# A nanobody interface with a bacterial DUF309 protein

The target was a DUF309 domain-containing protein from bacteria.

Target sequence: MPTGPESTKKCQDSPSGQLLLGIRQFNAAQWYECHETLELLWIPATGDLRNLYQGIIQLAIALHHWRNGNFSGAVSLLDGGVGYLRKLPQTCLWIDVEGLIRQAESVKEQLASLGRLGMAELDPDCIPKIVTVSV

Starting nanobody sequence: QVQLVESGGGMVQPGGSLRLSCAASGFTFSDYFMSWVRRAPGKGPEWVSVINPGGSLTSYADSVEGRFTISRDNAKNTLYLQMNSLKPEDTALYYCARSSLALRGGEKDYWGQGTQVTVSS

This is the structural model for those sequences.
């Protein structure tokens, strides 16, 4: 795999400006934009950072699918995104990863309960937000 | 089948310029992030630049930022790399790559055969 500047960073490091932009986009429900912003970080990344970006990208596109009525896409990418995030420590690049996983799992449970026909009734208070922490 | 064919390499003196092209076929070019990767003599592959499907977002390795410009023409299924202010350390085989997608997990990158760039006085 080719290497680039992002491949040398570790979870203990501070987030890049591009990651901060992606977080802001995610939290503003600009999920498609978030995925493109983070894809640029993901492509050269390795190790934990690659898992972090991939997890967030999959959650973003899951929420994009949910909003557009694609039930199977939403559920599949919530599962995939959580899978990548679970490989990480509780905090990575100042992101509360454990909190993000819990939020994603709450959405999965609600979607399973609501089903395809009820997916639009997802509780808006359960829509995940990426939280940064002081460490 | 996915095909990526690079061209435009050659020999130039330090400070010179070259423009690389990559002709893509066998997939929907406008749906993919595309990259340039280079392999210098005796070294492993180094990511150089990436561009999003629409062409509005780009990123560069620190070693080339300010000197190289990635672009794409989706109507012609062609990726470009404009290389200015070339240095001897830019000497490498340059590959066009269709990047895997993070949302698909485990999907394989595709690479062309490469085009040689040699910068020497």
């Amino acid at each position: 795999m080719p290497t680039g500047p992002e491949s040398t960073k570790k979870c203990q490091d501070s987030p890049s400006g591009q990651l901060l932009l992606g977080i802001r986009q995610f939290n503003a429900a600009q999920w498609y934009e978030c995925h493109e912003t983070l894809e640029l970080l993901w492509i050269p990344a390795t190790g934990d950072l690659r898992n972090l970006y991939q997890g967030i990208i999959q959650l973003a596109i899951a929420l994009h699918h949910w909003r557009n009525g694609n039930f199977s896409g939403a559920v599949s990418l919530l599962d995939g995104g959580v899978g990548y995030l679970r490989k990480l420590p509780q905090t990575c690049l100042w992101i509360d990863v454990e909190g993000l996983i819990r939020q994603a799992e709450s959405v999965k449970e609600q979607l399973a309960s609501l089903g395809r026909l009820g997916m639009a009734e997802l509780d808006p208070d359960c829509i995940p937000k990426i939280v940064t922490v002081s460490v | 089948q996915v095909q990526l064919v690079e061209s435009g390499g050659g020999m130039v003196q330090p400070g010179g310029s070259l423009r690389l092209s990559c002709a893509a076929s066998g997939f929907t070019f406008s749906d993919y992030f595309m990259s340039w990767v280079r392999r210098a003599p005796g070294k492993g592959p180094e990511w150089v630049s990436v561009i999003n499907p629409g062409g509005s977002l780009t990123s560069y390795a620190d070693s080339v930022e300010g000197r190289f410009t990635i672009s794409r023409d989706n109507a012609k299924n062609t990726l470009y790399l404009q290389m200015n202010s070339l240095k001897p350390e830019d000497t490498a085989l340059y590959y066009c790559a269709r990047s895997s997608l993070a949302l698909r997990g485990g999907e394989k990158d595709y690479w062309g055969q490469g085009t040689q760039v040699t910068v020497s006085s």

All structures and effects on binding described here were computed, and none has been tested by experiment.

## CDR3 and CDR2 along the target helices

The first candidate changed the binder's Gly105 to Met in CDR3 (numbering is sequential along each chain, not an antibody scheme). With this change, predicted affinity was far lower. Gly105 had only grazed target Gln54, Gln58 and Tyr84, and the variant had no reliable modeled pose. Glycine needs little room and permits unusual backbone angles, and either property may have mattered. The starting design remained the parent sequence, on which the next change was made.

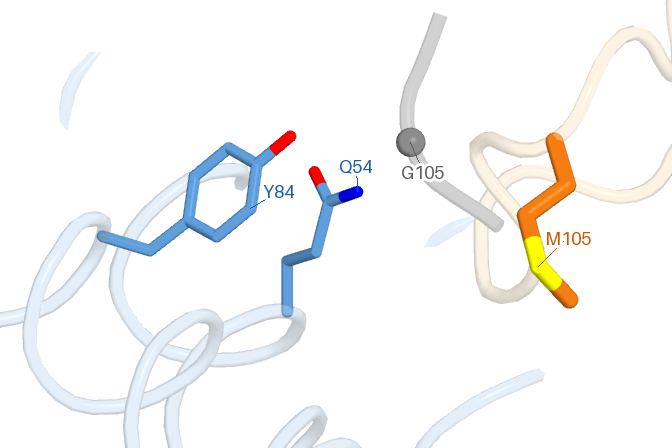
Gly105 to Met, overlaid on the parent pose near target Gln54 and Tyr84, with the old side chain gray, the new one orange and target residues blue. Here and below, any dashes link polar atoms that lie close in one sampled model; the text counts only contacts that most of the models share.

Predicted binding for Leu57 to Lys, in CDR2, was much weaker than for the parent sequence. Leu57 had rested against target Glu36 and Leu40. A lysine might be expected to pair with that glutamate, but the candidate could not be placed with confidence, suggesting that opposite charge did not make up for leucine's nonpolar fit.

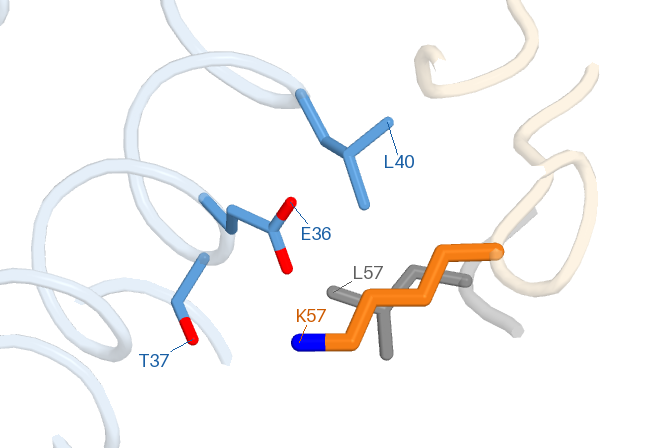
Leu57 to Lys, with target Glu36, Thr37 and Leu40.

Leu103 to Tyr, in CDR3, gave a better predicted binder than the parent sequence. Leucine had contributed a backbone hydrogen bond to target Gln58. Tyrosine instead made one to target Glu39 and packed against His35 and Ile61. Its broad ring probably covered helical surface that leucine had left unused. Tyr103 was carried forward.

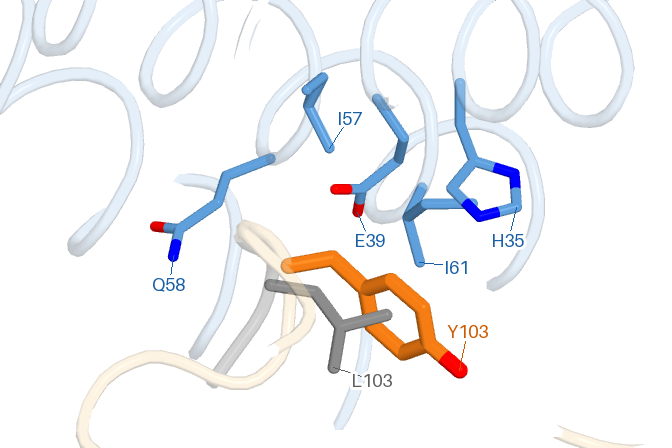
Leu103 to Tyr, with target His35, Glu39, Ile57, Gln58 and Ile61.

Modeled binding by the Leu57 to Glu candidate trailed far behind that of the new parent sequence. No dependable pose replaced leucine's contacts with target Glu36 and Leu40. The loss of a well-fitting nonpolar side chain could again explain this, perhaps compounded by repulsion between the two glutamates.

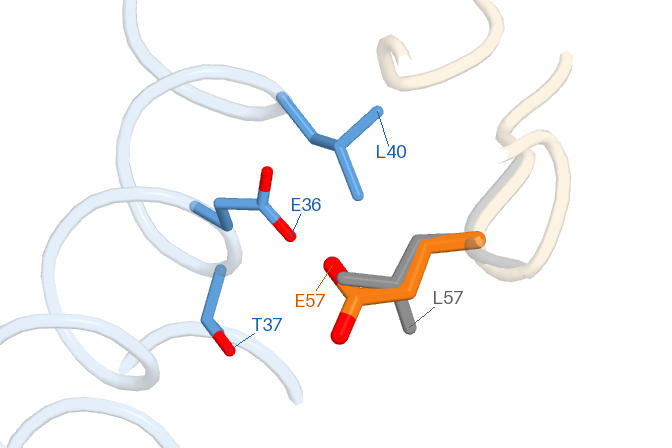
Leu57 to Glu, overlaid on the parent pose near target Glu36, Thr37 and Leu40.

Once Ser100 to Tyr was introduced into CDR3, expected affinity fell sharply. The serine had lain against target Trp42, whereas the tyrosine candidate had no clear placement. Aromatic rings can stack with tryptophan, but only with enough space and a suitable angle, which this position may not have offered.

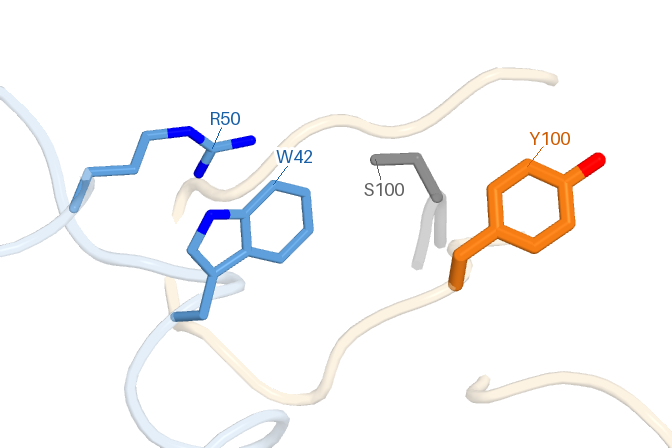
Ser100 to Tyr, overlaid on the parent pose near target Trp42 and Arg50.

Computed binding strength for Leu57 to Thr was far below that of the parent sequence. Leucine's packing on target Glu36 and Leu40 gave way to an uncertain pose. Threonine is uncharged, so charge alone could not explain this position's sensitivity. Its shorter, more polar side chain may have failed to cover the same surface.

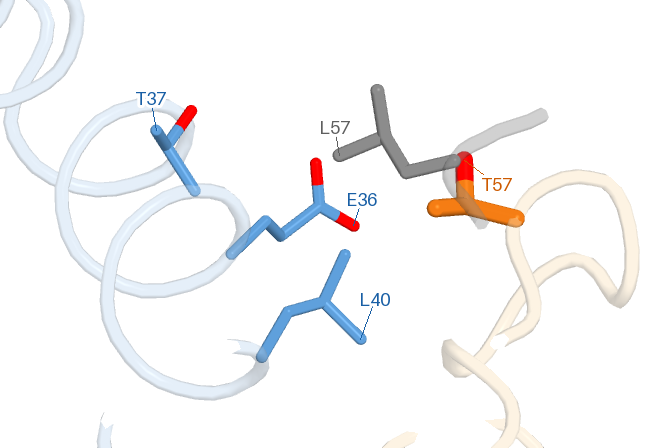
Leu57 to Thr, with target Glu36, Thr37 and Leu40.

## CDR3 and CDR1 around target Glu39, Trp42 and Ile43

Ala102 to Arg, in CDR3, made a much poorer predicted binder than the parent sequence. Ala102 had formed backbone hydrogen bonds with target Glu39, Gln54 and Gln58 while nestling against Trp42, Gln54 and Ile57. The arginine candidate yielded no trustworthy complex. A backbone held so close to the target probably left little space for a long side chain.

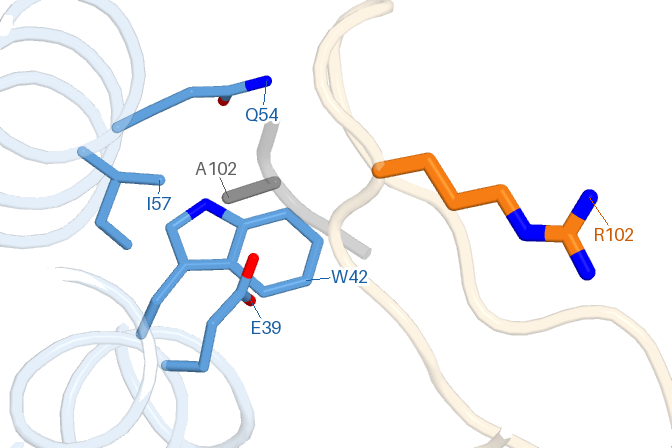
Ala102 to Arg, overlaid on the parent pose near target Glu39, Trp42, Gln54 and Ile57.

Predicted binding by the Ala102 to Leu candidate also fell far short of the parent sequence. Alanine's nonpolar neighbors, target Trp42 and Ile57, should have suited leucine chemically, yet no convincing pose emerged. That pointed to size as the problem, since extra bulk could push the backbone away from its hydrogen-bond partners.

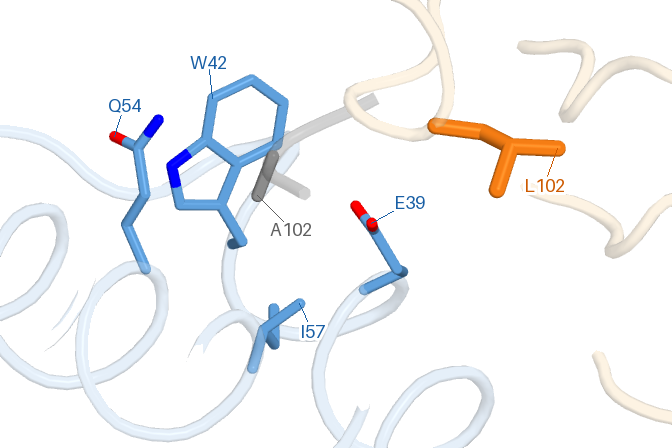
Ala102 to Leu, overlaid on the parent pose near target Glu39, Trp42, Gln54 and Ile57.

With Leu101 to Ile in CDR3, predicted affinity was about unchanged. Leucine had only brushed target Glu39 and Trp42, while isoleucine packed against Glu39. The two side chains share size and hydrophobic character, and the closer contact brought no evident benefit. The parent sequence kept Leu101.

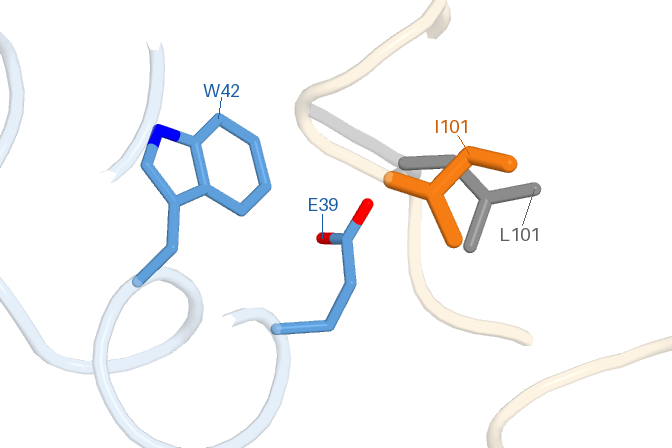
Leu101 to Ile, with target Glu39 and Trp42.

Modeled binding for Phe33 to Lys, in CDR1, was far weaker than for the parent sequence. The phenyl ring had spanned target Glu36, Glu39, Leu40 and Ile43, and the lysine candidate could not be positioned reliably. Despite its acidic residues, this patch seemed to favor a flat nonpolar partner. Glutamate has methylene groups that a ring can lie against.

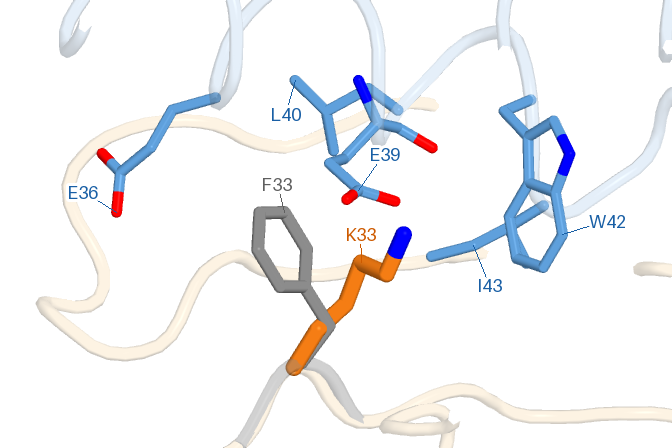
Phe33 to Lys, overlaid on the parent pose near target Glu36, Glu39, Leu40, Trp42 and Ile43.

Ala102 to Trp produced a candidate expected to bind much more poorly than the parent sequence. Alanine's snug fit beside target Trp42 and Ile57 was replaced by no credible arrangement. Charged, aliphatic and aromatic replacements had now fared alike, which strengthened the inference that space was limiting.

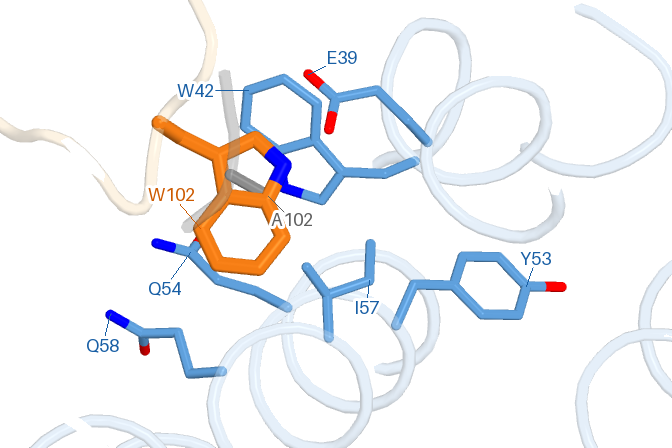
Ala102 to Trp, with target Glu39, Trp42, Tyr53, Gln54, Ile57 and Gln58.

Computed binding with Ser99 to Thr, in CDR3, trailed that of the parent sequence. Both residues packed against target Ile43, so the contacts did not explain the decline. Threonine's extra methyl group may have constrained the base of the loop. Ser99 stayed.

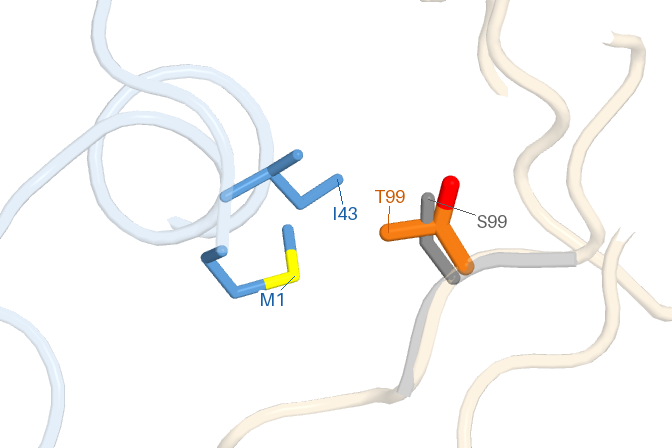
Ser99 to Thr, with target Met1 and Ile43.

Once Leu101 to Ser was in the binder, predicted affinity was far higher. Serine, like leucine, only skimmed target Glu39 and Trp42, so its own contacts did not account for the gain. Elsewhere, binder Tyr103 added packing against target Ile57 and Leu77 and lost its backbone hydrogen bond to Glu39. The backbone hydrogen bond between binder Trp47 and target Thr3 also disappeared.

A small polar residue may have let CDR3 settle in a way that neither leucine nor isoleucine allowed, with better burial of the tyrosine outweighing the lost bonds. Ser101 joined Tyr103 in the parent sequence.

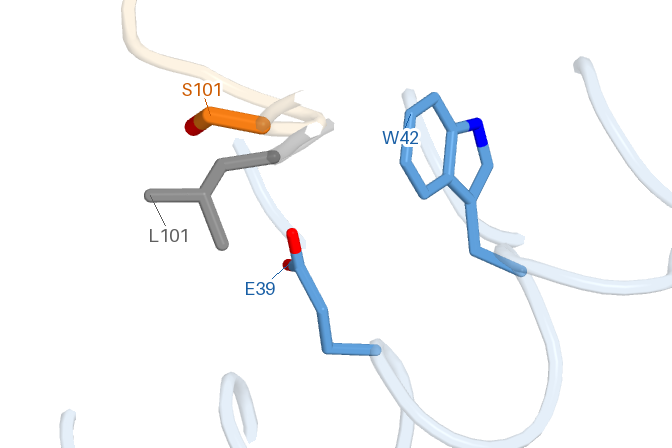
Leu101 to Ser, with target Glu39 and Trp42.

## CDR2 beside target Glu36 and Leu40

Expected binding strength for Leu57 to Trp was much lower than for the updated parent sequence. Leucine had still lain against target Glu36 and Leu40, and tryptophan left the pose unresolved. Hydrophobicity alone was apparently insufficient, perhaps because the large, rigid indole could not match leucine's shape.

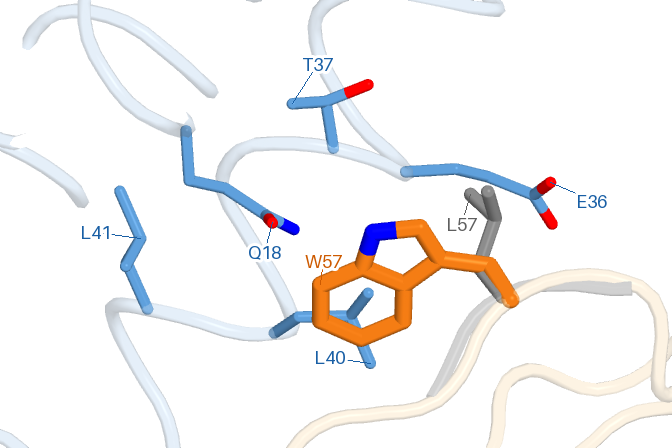
Leu57 to Trp, overlaid on the parent pose near target Gln18, Glu36, Thr37, Leu40 and Leu41.

Leu57 to Gln gave a far poorer predicted binder than the parent sequence. Glutamine is fairly close to leucine in size and could in principle donate a hydrogen bond to target Glu36, but no well-defined complex resulted. Together, the replacements suggested that this position needed both leucine's shape and its nonpolar character.

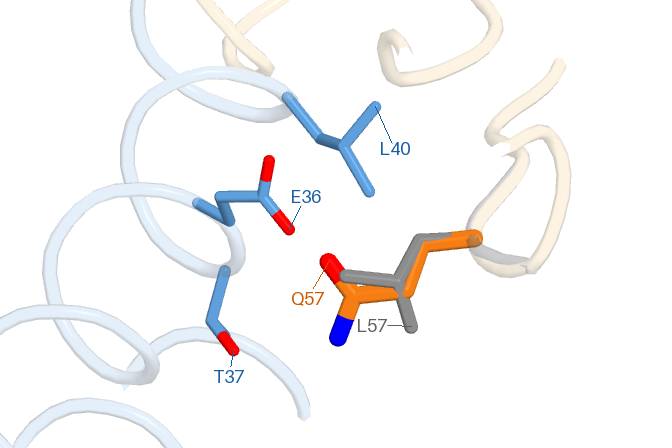
Leu57 to Gln, overlaid on the parent pose near target Glu36, Thr37 and Leu40.

Modeled binding with Asn52 to Tyr, also in CDR2, lagged far behind the parent sequence. Asn52 had formed a hydrogen bond with target Glu36, and the candidate lacked a reliable pose. Tyrosine can donate a hydrogen bond too, but its hydroxyl sits much farther from the backbone and probably could not reproduce the short amide's geometry.

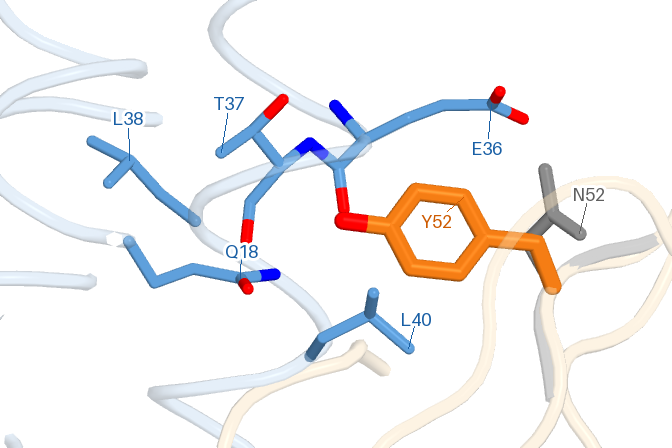
Asn52 to Tyr, overlaid on the parent pose near target Gln18, Glu36, Thr37, Leu38 and Leu40.

With Val50 to Ala in CDR2, predicted affinity rose. Valine had packed against target Leu40, whereas alanine made only glancing contact with Leu40 and Ile43. Binder Leu57 also lost its packing on target Leu40. These losses did not explain the improvement, although a smaller side chain may have eased crowding against the helix. Ala50 was kept.

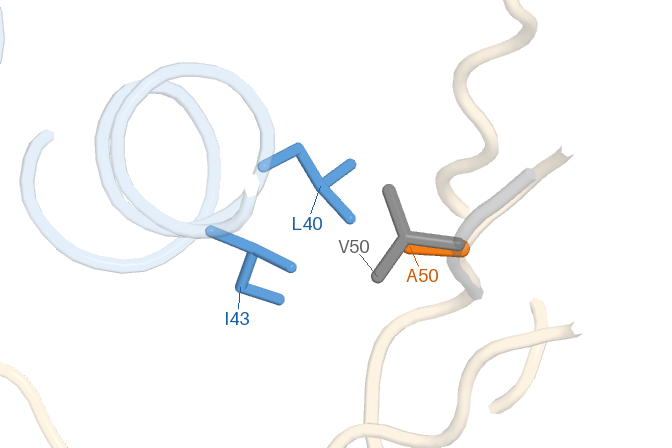
Val50 to Ala, with target Leu40 and Ile43.

## The interface as a whole

The best design combined Leu103 to Tyr, Leu101 to Ser and Val50 to Ala. It was predicted to bind far better than the starting nanobody, and its interface was modeled with confidence.

Final sequence: QVQLVESGGGMVQPGGSLRLSCAASGFTFSDYFMSWVRRAPGKGPEWVSAINPGGSLTSYADSVEGRFTISRDNAKNTLYLQMNSLKPEDTALYYCARSSSAYRGGEKDYWGQGTQVTVSS

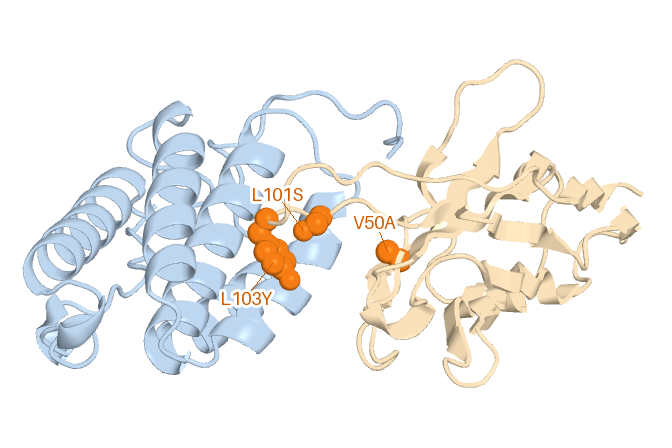
The whole final complex, with the target pale blue, the binder pale orange and the changed side chains Ala50, Ser101 and Tyr103 as orange spheres.

The predictions favored a CDR3 that lay close to the target helices, with small residues leading into an aromatic one. Binder Ala102 made backbone hydrogen bonds to target Glu39, Gln54 and Gln58 and fitted against Trp42 and Ile57. Binder Tyr103 covered target His35, Ile57, Ile61 and Leu77. Among the residues tried, serine was preferred at binder positions 99, 100 and 101, and glycine at 105.

Along the target helix from Glu36 to Ile43, the models favored the binder's Phe33 ring, the short hydrogen-bonding amide of Asn52, leucine at 57 and a small alanine at 50. The target's N-terminal Met1 and Pro2 were held by binder Ser35, Val37, Pro45, Trp47, Asp109 and Trp111, although no candidate tested those positions.

The changes to avoid, according to the predictions, were added bulk at binder positions 52, 99, 100, 102 and 105, a charged, polar or oversized replacement for Leu57, and the exchange of Phe33's packing surface for a positive charge, even with target glutamates close by.